The binder covered a stretch of β-strands on the CTCK domain of human Norrin, where hydrophobic side chains and exposed backbone lay among basic residues. The binder itself was a nanobody of 119 residues. All structures and changes in binding described here were computed, and none was tested by experiment.

Norrin domain: CMRHHYVDSISHPLYKCSSKMVLLARCEGHCSQASRSEPLVSFSTVLKQPFRSSCHCCRPQTSKLKALRLRCSGGMRLTATYRYILSCHCEECN

Starting nanobody: EVQLVESGGGVVQPGGSLRLSCAASGFTVSDYLMSWVRQAPGKGPEWVSSIEPGSGEKMYADSVKGRFTISRDNSKNTLYLQMNSLRPEDTALYYCAKDEDGNNVLDRSSQGTLVTVSS

The predicted pose of the binder on its target:
């Protein structure tokens, strides 16, 4: 599970805006723990939760918020908000 | 006024070396994320390398790791790219980019310098 840099061009999907090319990061790779489902034991007459499931995913651990302004038609300015990933880790996911 | 001027490009044989320079004025190179970007004829821009402000941590695209080295000289306010073991696919217009507003922007604001790798 590692951080990998890539380039993306950020523009608005509907409005006619000048795009900006930015350096981004993403988390990629395997987590060593296997996914599993195991039975839950109940001491009641009703078993509402029969299984507990777990898996592990490579996900962002730390990140910074970025706010990028785009110039659009008609003198309009839009702000694109996204997170720049600083570190990656394996965590339990659904 | 922010200005970036690239130099050091040229024609070189495969396996050769070149050192690109990016002279900056109107700002201090060590205060910003500085990047090298290249654009081959008929293709979109491709990120090559960056150096972080302050710490000077260096980052490289997989295609250039082990062959290219980014650096800066704060006394000359200049960014460098040492290119070794050059290949024909390294042929492109190379330009440097200054990040603005902490958003890691790589858009071209200069003319760049042409590197041609051919036998």
């Amino acid at each position: 599970c590692m951080r990998h840099h890539y380039v993306d061009s950020i523009s608005h999907p509907l409005y006619k805006c000048s795009s900006k090319m930015v350096l981004l990061a993403r988390c990629e790779g395997h987590c060593s723990q296997a996914s599993r489902s195991e039975p839950l034991v109940s001491f009641s007459t009703v078993l509402k939760q029969p299984f507990r499931s777990s898996c592990h995913c490579c996900r962002p651990q730390t990140s910074k918020l970025k706010a990028l302004r785009l110039r659009c038609s008609g003198g309009m300015r839009l702000t694109a908000t996204y997170r720049y990933i600083l570190s990656c880790h394996c965590e339990e996911c659904n | 006024e922010v200005q970036l001027v690239e130099s050091g490009g040229g024609v070189v044989q495969p396996g050769g070396s070149l050192r690109l320079s990016c002279a900056a004025s109107g700002f201090t190179v060590s205060d910003y994320l500085m990047s090298w970007v290249r654009q081959a004829p008929g293709k979109g821009p491709e990120w090559v390398s960056s150096i972080e402000p302050g710490s000077g941590e260096k980052m490289y695209a997989d295609s250039v790791k082990g062959r290219f080295t980014i650096s800066r000289d704060n006394s000359k306010n200049t960014l460098y790219l040492q290119m070794n073991s050059l290949r024909p696919e390294d042929t492109a217009l190379y330009y440097c980019a200054k990040d603005e507003d902490g958003n890691n922007v790589l858009d071209r604001s200069s003319q760049g310098t042409l590197v041609t790798v051919s036998s």

Numbering is sequential along each chain, without an antibody scheme. At the start, the nanobody's framework residues Val37, Pro45, Trp47 and Met59 covered a patch formed by Norrin's His5, Val7, Met21 and Leu23, while its third variable loop reached from Norrin's Lys20 and Met21 across to Lys66 and Tyr82. Each trial was compared with the best design so far, called the reference.

The first trial paired Leu106Trp with Asp107Lys, and the predicted grip on Norrin loosened. Leu106 had nestled among the target's Val7, Met21, Val22 and Leu23, while Asp107 had rested against its Lys20 and hydrogen-bonded to its Met21 backbone. The variant could not be placed reliably. Crowding by tryptophan or repulsion between lysines may have been responsible.

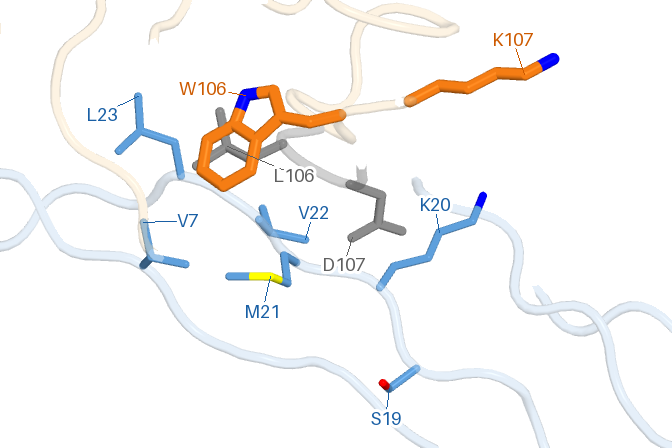
Leu106Trp and Asp107Lys near Norrin's Val7 and Ser19 through Leu23, with old side chains gray, new ones orange and target residues blue. Throughout, dashed lines are the polar contacts of just the one model drawn; the description keeps to bonds found in a majority of the models.

Per the model, Asn103Leu probably impaired recognition slightly. Leucine lay against Norrin's Lys66, Ala67 and Leu68 and kept the backbone hydrogen bond to Tyr82, but it had no amide to bond with the Ala67 backbone as asparagine had. The broader packing apparently fell just short of replacing the polar side chain.

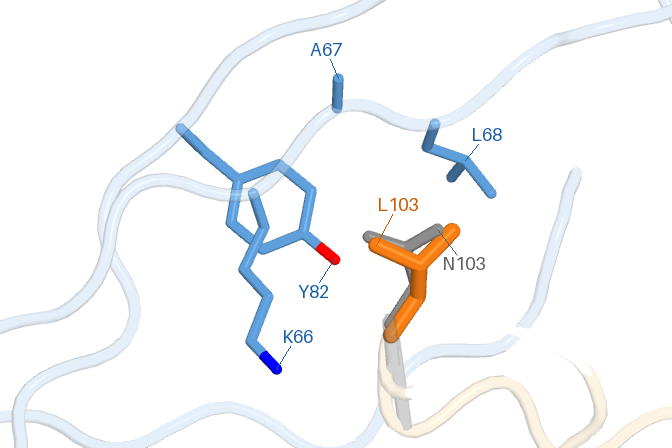
Asn103Leu beside Norrin's Lys66, Ala67, Leu68 and Tyr82.

Binding was next evaluated for Asn103Phe, which was predicted to hurt it. Asparagine had fitted among the target's Ala67, Leu68 and Tyr82, whereas phenylalanine gave no trustworthy arrangement. A rigid ring may have been too large for that space.

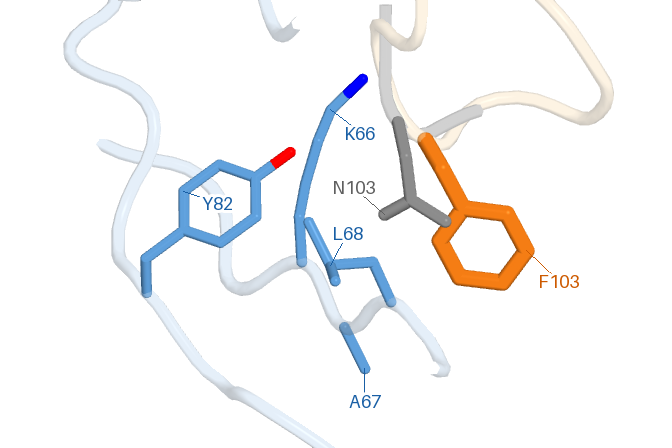
Asn103Phe with Norrin's Lys66 through Leu68 and Tyr82.

With Gly102Trp and Leu106Glu together, the modelled grip loosened greatly. The backbone of Gly102 had bonded to Norrin's Lys66, and Leu106 had covered the hydrophobic patch around Met21. The new contacts were uncertain. Burying a carboxylate in such a patch is usually costly, although the tryptophan could also have contributed.

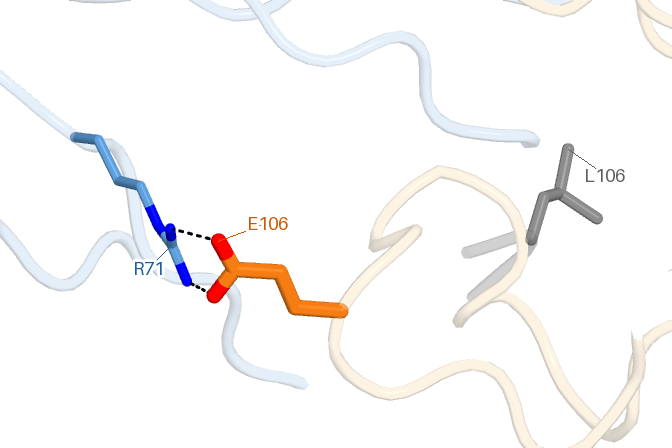
Leu106Glu and Norrin's Arg71, with the old binder laid onto the new pose.

Asn103Met probably impaired recognition, according to the model. Methionine retained only the backbone bond to Norrin's Tyr82, giving up both the bond to Ala67 and the contact with Leu68. Even a flexible nonpolar chain seemed a poor substitute for the short amide.

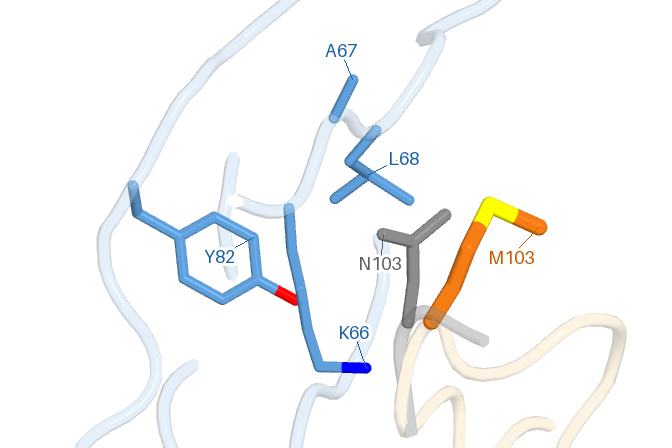
Asn103Met alongside Norrin's Lys66, Ala67, Leu68 and Tyr82.

The combination of Gly102Tyr and Asn104Lys hurt computed binding severely. Asn104 had lain against Norrin's Leu23 and bonded to its backbone through both main chain and side chain, while Gly102 had bonded to Lys66. No dependable complex emerged. Lysine cannot reproduce the geometry of an amide, but its effect could not be separated from that of the tyrosine.

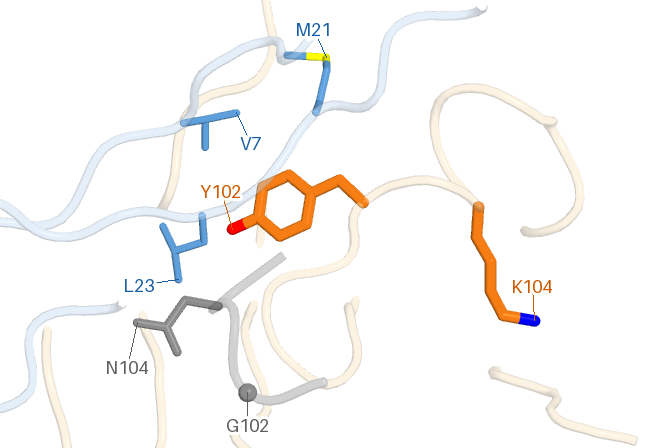
Gly102Tyr and Asn104Lys with Norrin's Val7, Met21 and Leu23, the old binder superimposed on the new pose.

The predicted grip of the Asn103Trp variant loosened. Asparagine's contacts with the target's Ala67, Leu68 and Tyr82 gave way to an uncertain placement. As with phenylalanine, this suggested that a bulky aromatic group fitted poorly against that stretch of backbone.

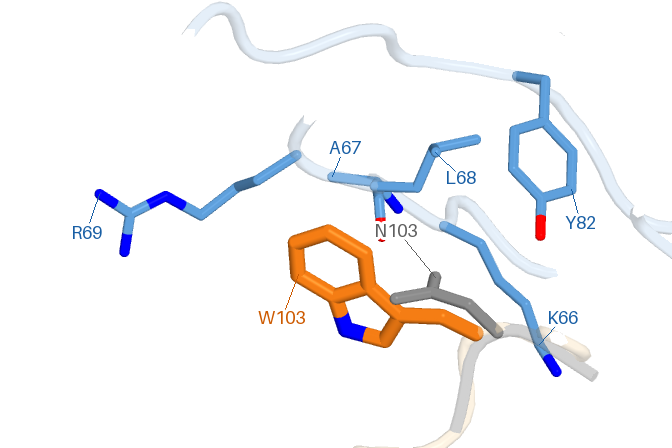
Asn103Trp near Norrin's Lys66 through Arg69 and Tyr82.

In the model, Gly102Ile with Leu106Phe probably impaired recognition. The original residues had made backbone bonds to Norrin's Lys66 and Met21, respectively, but the variant's position was too doubtful to show what survived. A branched residue could have strained the loop, or the ring could have fitted the hydrophobic patch less well than leucine.

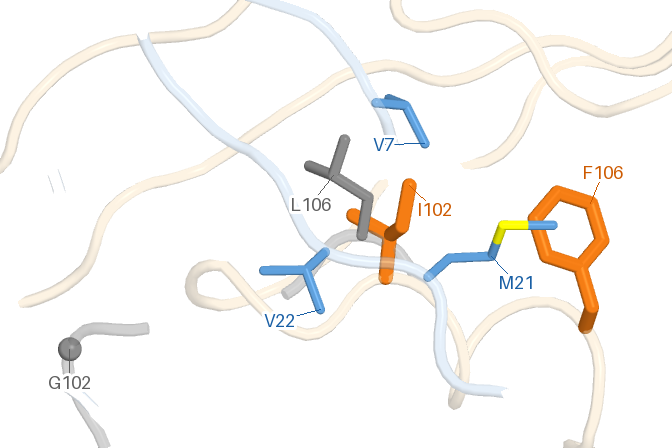
Gly102Ile and Leu106Phe with Norrin's Val7, Met21 and Val22, the old binder overlaid on the new pose.

Binding was evaluated for Gly102Asp, which was predicted to help it. Aspartate preserved the backbone bond to Norrin's Lys66 and added salt bridges to Lys64 and Lys66, a plausible benefit of setting an acid beside paired lysines. The binder's Asn104 also came to touch Lys66, although Asn103 lost its bond to the target's Ala67 and Leu106 drew away from Val7. This variant became the reference.

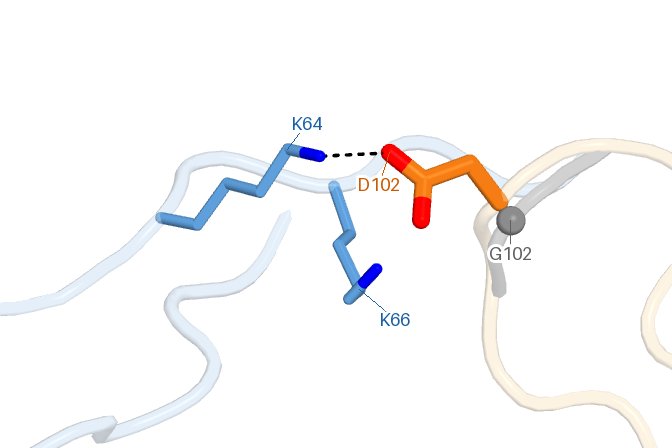
Gly102Asp beside Norrin's Lys64 and Lys66.

When Glu57Trp was combined with Asn103Leu, the computed grip loosened sharply. Glu57 had formed a salt bridge with Norrin's Arg3, and Asn103 a backbone bond with Tyr82. The variant found no reliable position. Asn103Leu alone had cost little, which cast suspicion on the tryptophan, but that comparison had involved an earlier reference.

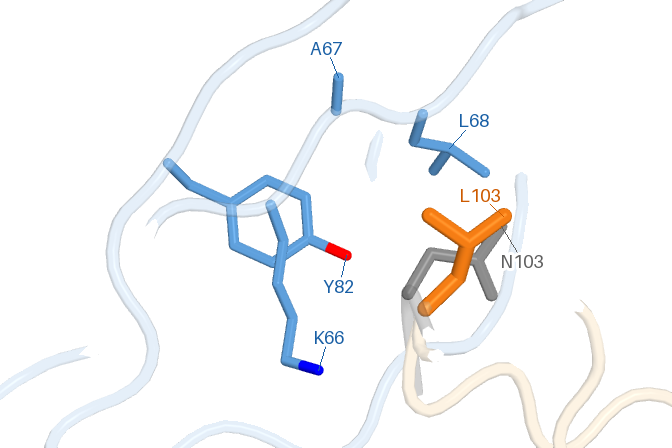
The Asn103Leu swap of this pair, with Norrin's Lys66 through Leu68 and Tyr82.

Per the model, Asp107Glu probably enhanced recognition. In the reference, Asp107 had formed a salt bridge with Norrin's Lys20, yet the longer glutamate made no lasting contact with the target. Instead, the binder's Glu100 paired with Lys20, and its Leu33 settled against Norrin's Leu23. The benefit thus appeared to be indirect, and the swap joined Asp102 in the reference.

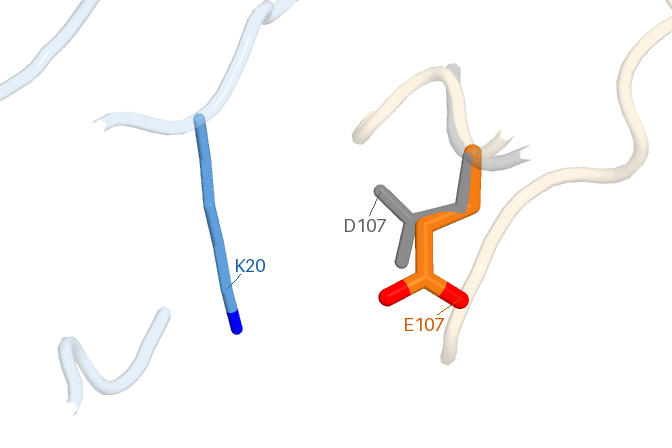
Asp107Glu shown with Norrin's Lys20.

Asp31Ser together with Asp102Gly hurt predicted binding badly. Position 31 had no persistent contact with Norrin before or after. Glycine at 102 kept the backbone bond but surrendered the salt bridges to the target's Lys64 and Lys66. Packing around Norrin's Leu23 was reshuffled, and the binder's Glu52 lost a hydrogen bond to Tyr84. The contacts pointed to position 102 as the likelier cause.

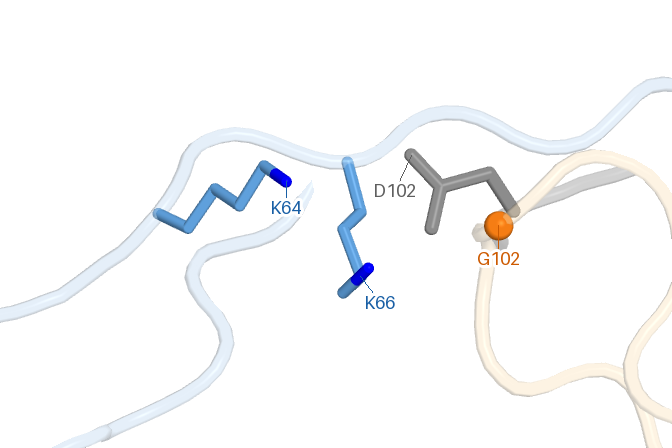
The Asp102Gly swap of this pair, with Norrin's Lys64 and Lys66.

With Asp102Gly alone, the modelled grip again loosened greatly, so this reversal was sufficient for a large loss. The bridges to Norrin's Lys64 and Lys66 vanished, as did the links from the binder's Glu52, Glu57 and Met59 to the target's Tyr84, Arg3 and Leu23. New framework contacts with Norrin's Tyr6, Val7 and Met21 did not compensate. Either the missing charge or glycine's flexibility could have mattered.

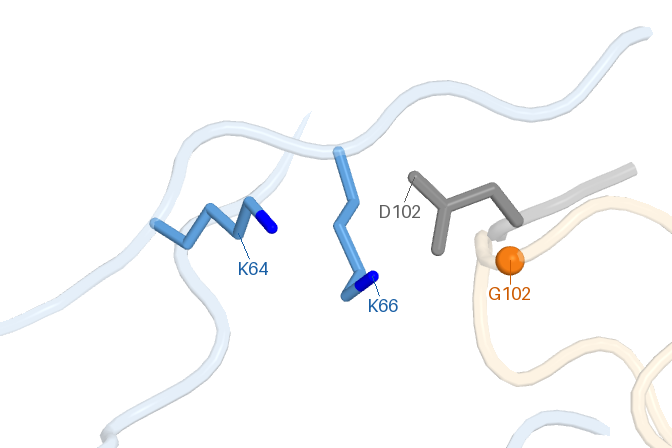
Asp102Gly on its own, near Norrin's Lys64 and Lys66.

Glu52Asp with Asp102His probably enhanced recognition, by the model's estimate. The shorter Asp52 lacked the hydrogen bond to Norrin's Tyr84, and His102 kept the backbone bond to Lys66 without the salt bridges. These losses did not explain the gain, and neither swap could be credited alone. A negative charge at 102 was evidently dispensable here, so perhaps both aspartate and histidine steadied a loop that glycine left mobile. Both swaps entered the reference.

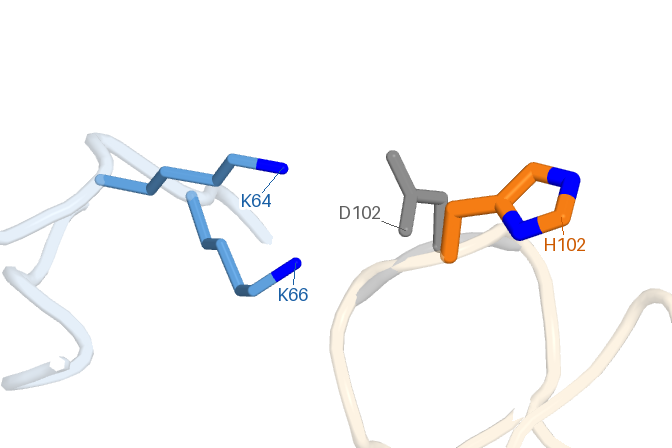
Asp102His next to Norrin's Lys64 and Lys66.

Binding was evaluated for Ser50Phe with Leu106Tyr, which were predicted to hurt it severely. Ser50 had only grazed Norrin's Leu23, while Leu106 had lain against Met21 and paired with its backbone. The variant's placement was unreliable. Adding two aromatic rings may have overfilled this part of the interface.

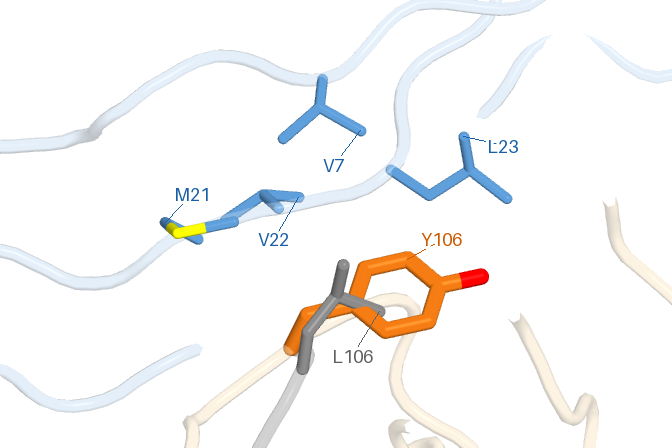
Leu106Tyr with Norrin's Val7, Met21, Val22 and Leu23.

The expected grip of the Glu100Ala variant loosened. Alanine could not maintain the salt bridge to Norrin's Lys20 and found no stable partner. Elsewhere the binder gained a few contacts but lost others, including Leu33 with the target's Leu23 and Glu57 with its Arg3. The acid at 100 seemed to help seat the wider interface.

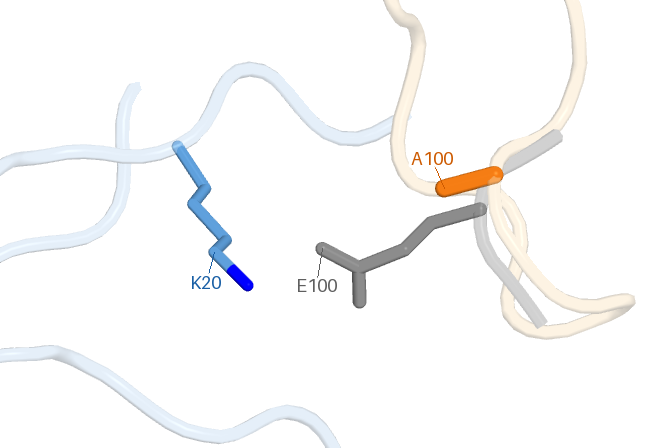
Glu100Ala shown with Norrin's Lys20.

Per the model, Glu57Leu probably left recognition intact, and the reference was retained. The salt bridge to Norrin's Arg3 gave way to a glancing contact with the same residue. That ion pair apparently contributed little, as often happens when the attraction barely repays the cost of shedding water.

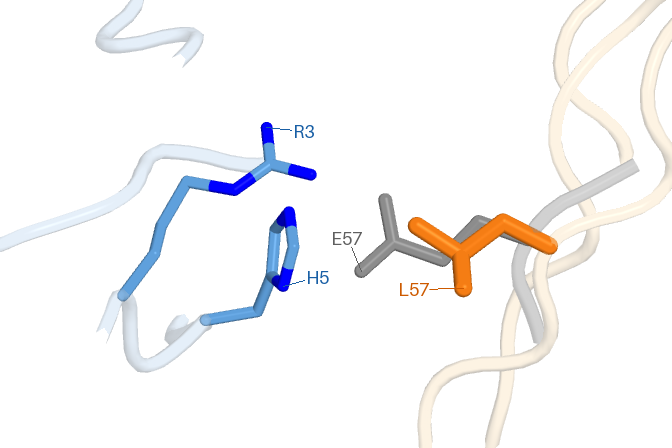
Glu57Leu near Norrin's Arg3 and His5.

Asn103Leu combined with Asn104Leu hurt computed binding greatly. The binder shifted, so that Leu103 met Norrin's Lys20 instead of Ala67 and Tyr82, and Leu104 paired with the backbone of Met21 instead of Leu23. The binder's Asp101 gained a salt bridge to the target's Lys66, but Glu100 lost its own, and Asp62 approached the like charge of Norrin's Glu28. The amides had plausibly helped hold the loop in register.

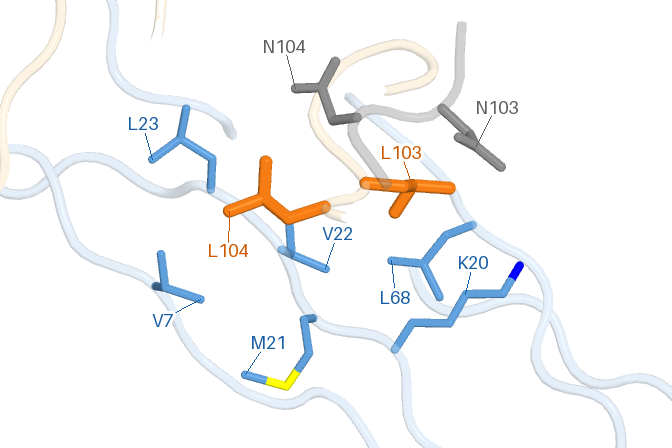
Asn103Leu and Asn104Leu with Norrin's Val7, Lys20 through Leu23 and Leu68, the old binder laid onto the new pose.

The best design overall differed from the start by Glu52Asp, Gly102His and Asp107Glu. It was predicted to bind far better than the starting nanobody, with moderate confidence in the modelled interface.

Final nanobody: EVQLVESGGGVVQPGGSLRLSCAASGFTVSDYLMSWVRQAPGKGPEWVSSIDPGSGEKMYADSVKGRFTISRDNSKNTLYLQMNSLRPEDTALYYCAKDEDHNNVLERSSQGTLVTVSS

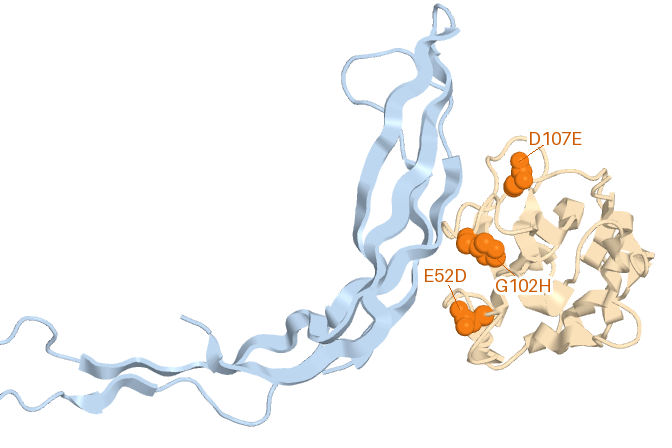
The whole final complex, with Norrin pale blue, the nanobody pale orange and the side chains that differ from the start as orange spheres.

The predictions favored a binder whose loop hydrogen-bonded along Norrin's strands while its framework residues Leu33, Pro45, Trp47 and Met59 covered the target's His5, Val7, Met21 and Leu23. Within the loop, they favored short amides at 103 and 104, facing the backbone of Norrin's Ala67 and Leu23, and leucine at 106 against Met21, with the binder's Val105 resting on Norrin's Lys20 and Leu68. The evidence was firmest at 103, since 104 and 106 were changed only in paired swaps and 105 was never varied.

Charge was rewarded selectively. The predictions favored glutamate at 100, opposite Norrin's Lys20, and glutamate over aspartate at 107, whereas leucine served about as well as the acid at 57. At 102, near the target's Lys64 and Lys66, they preferred aspartate to glycine, and histidine accompanied by Asp52 better still. They argued against returning 102 to glycine, removing the acid at 100 or placing large nonpolar groups at 103 and, less conclusively, against replacing the amide at 104 or putting aromatic or acidic side chains at 106.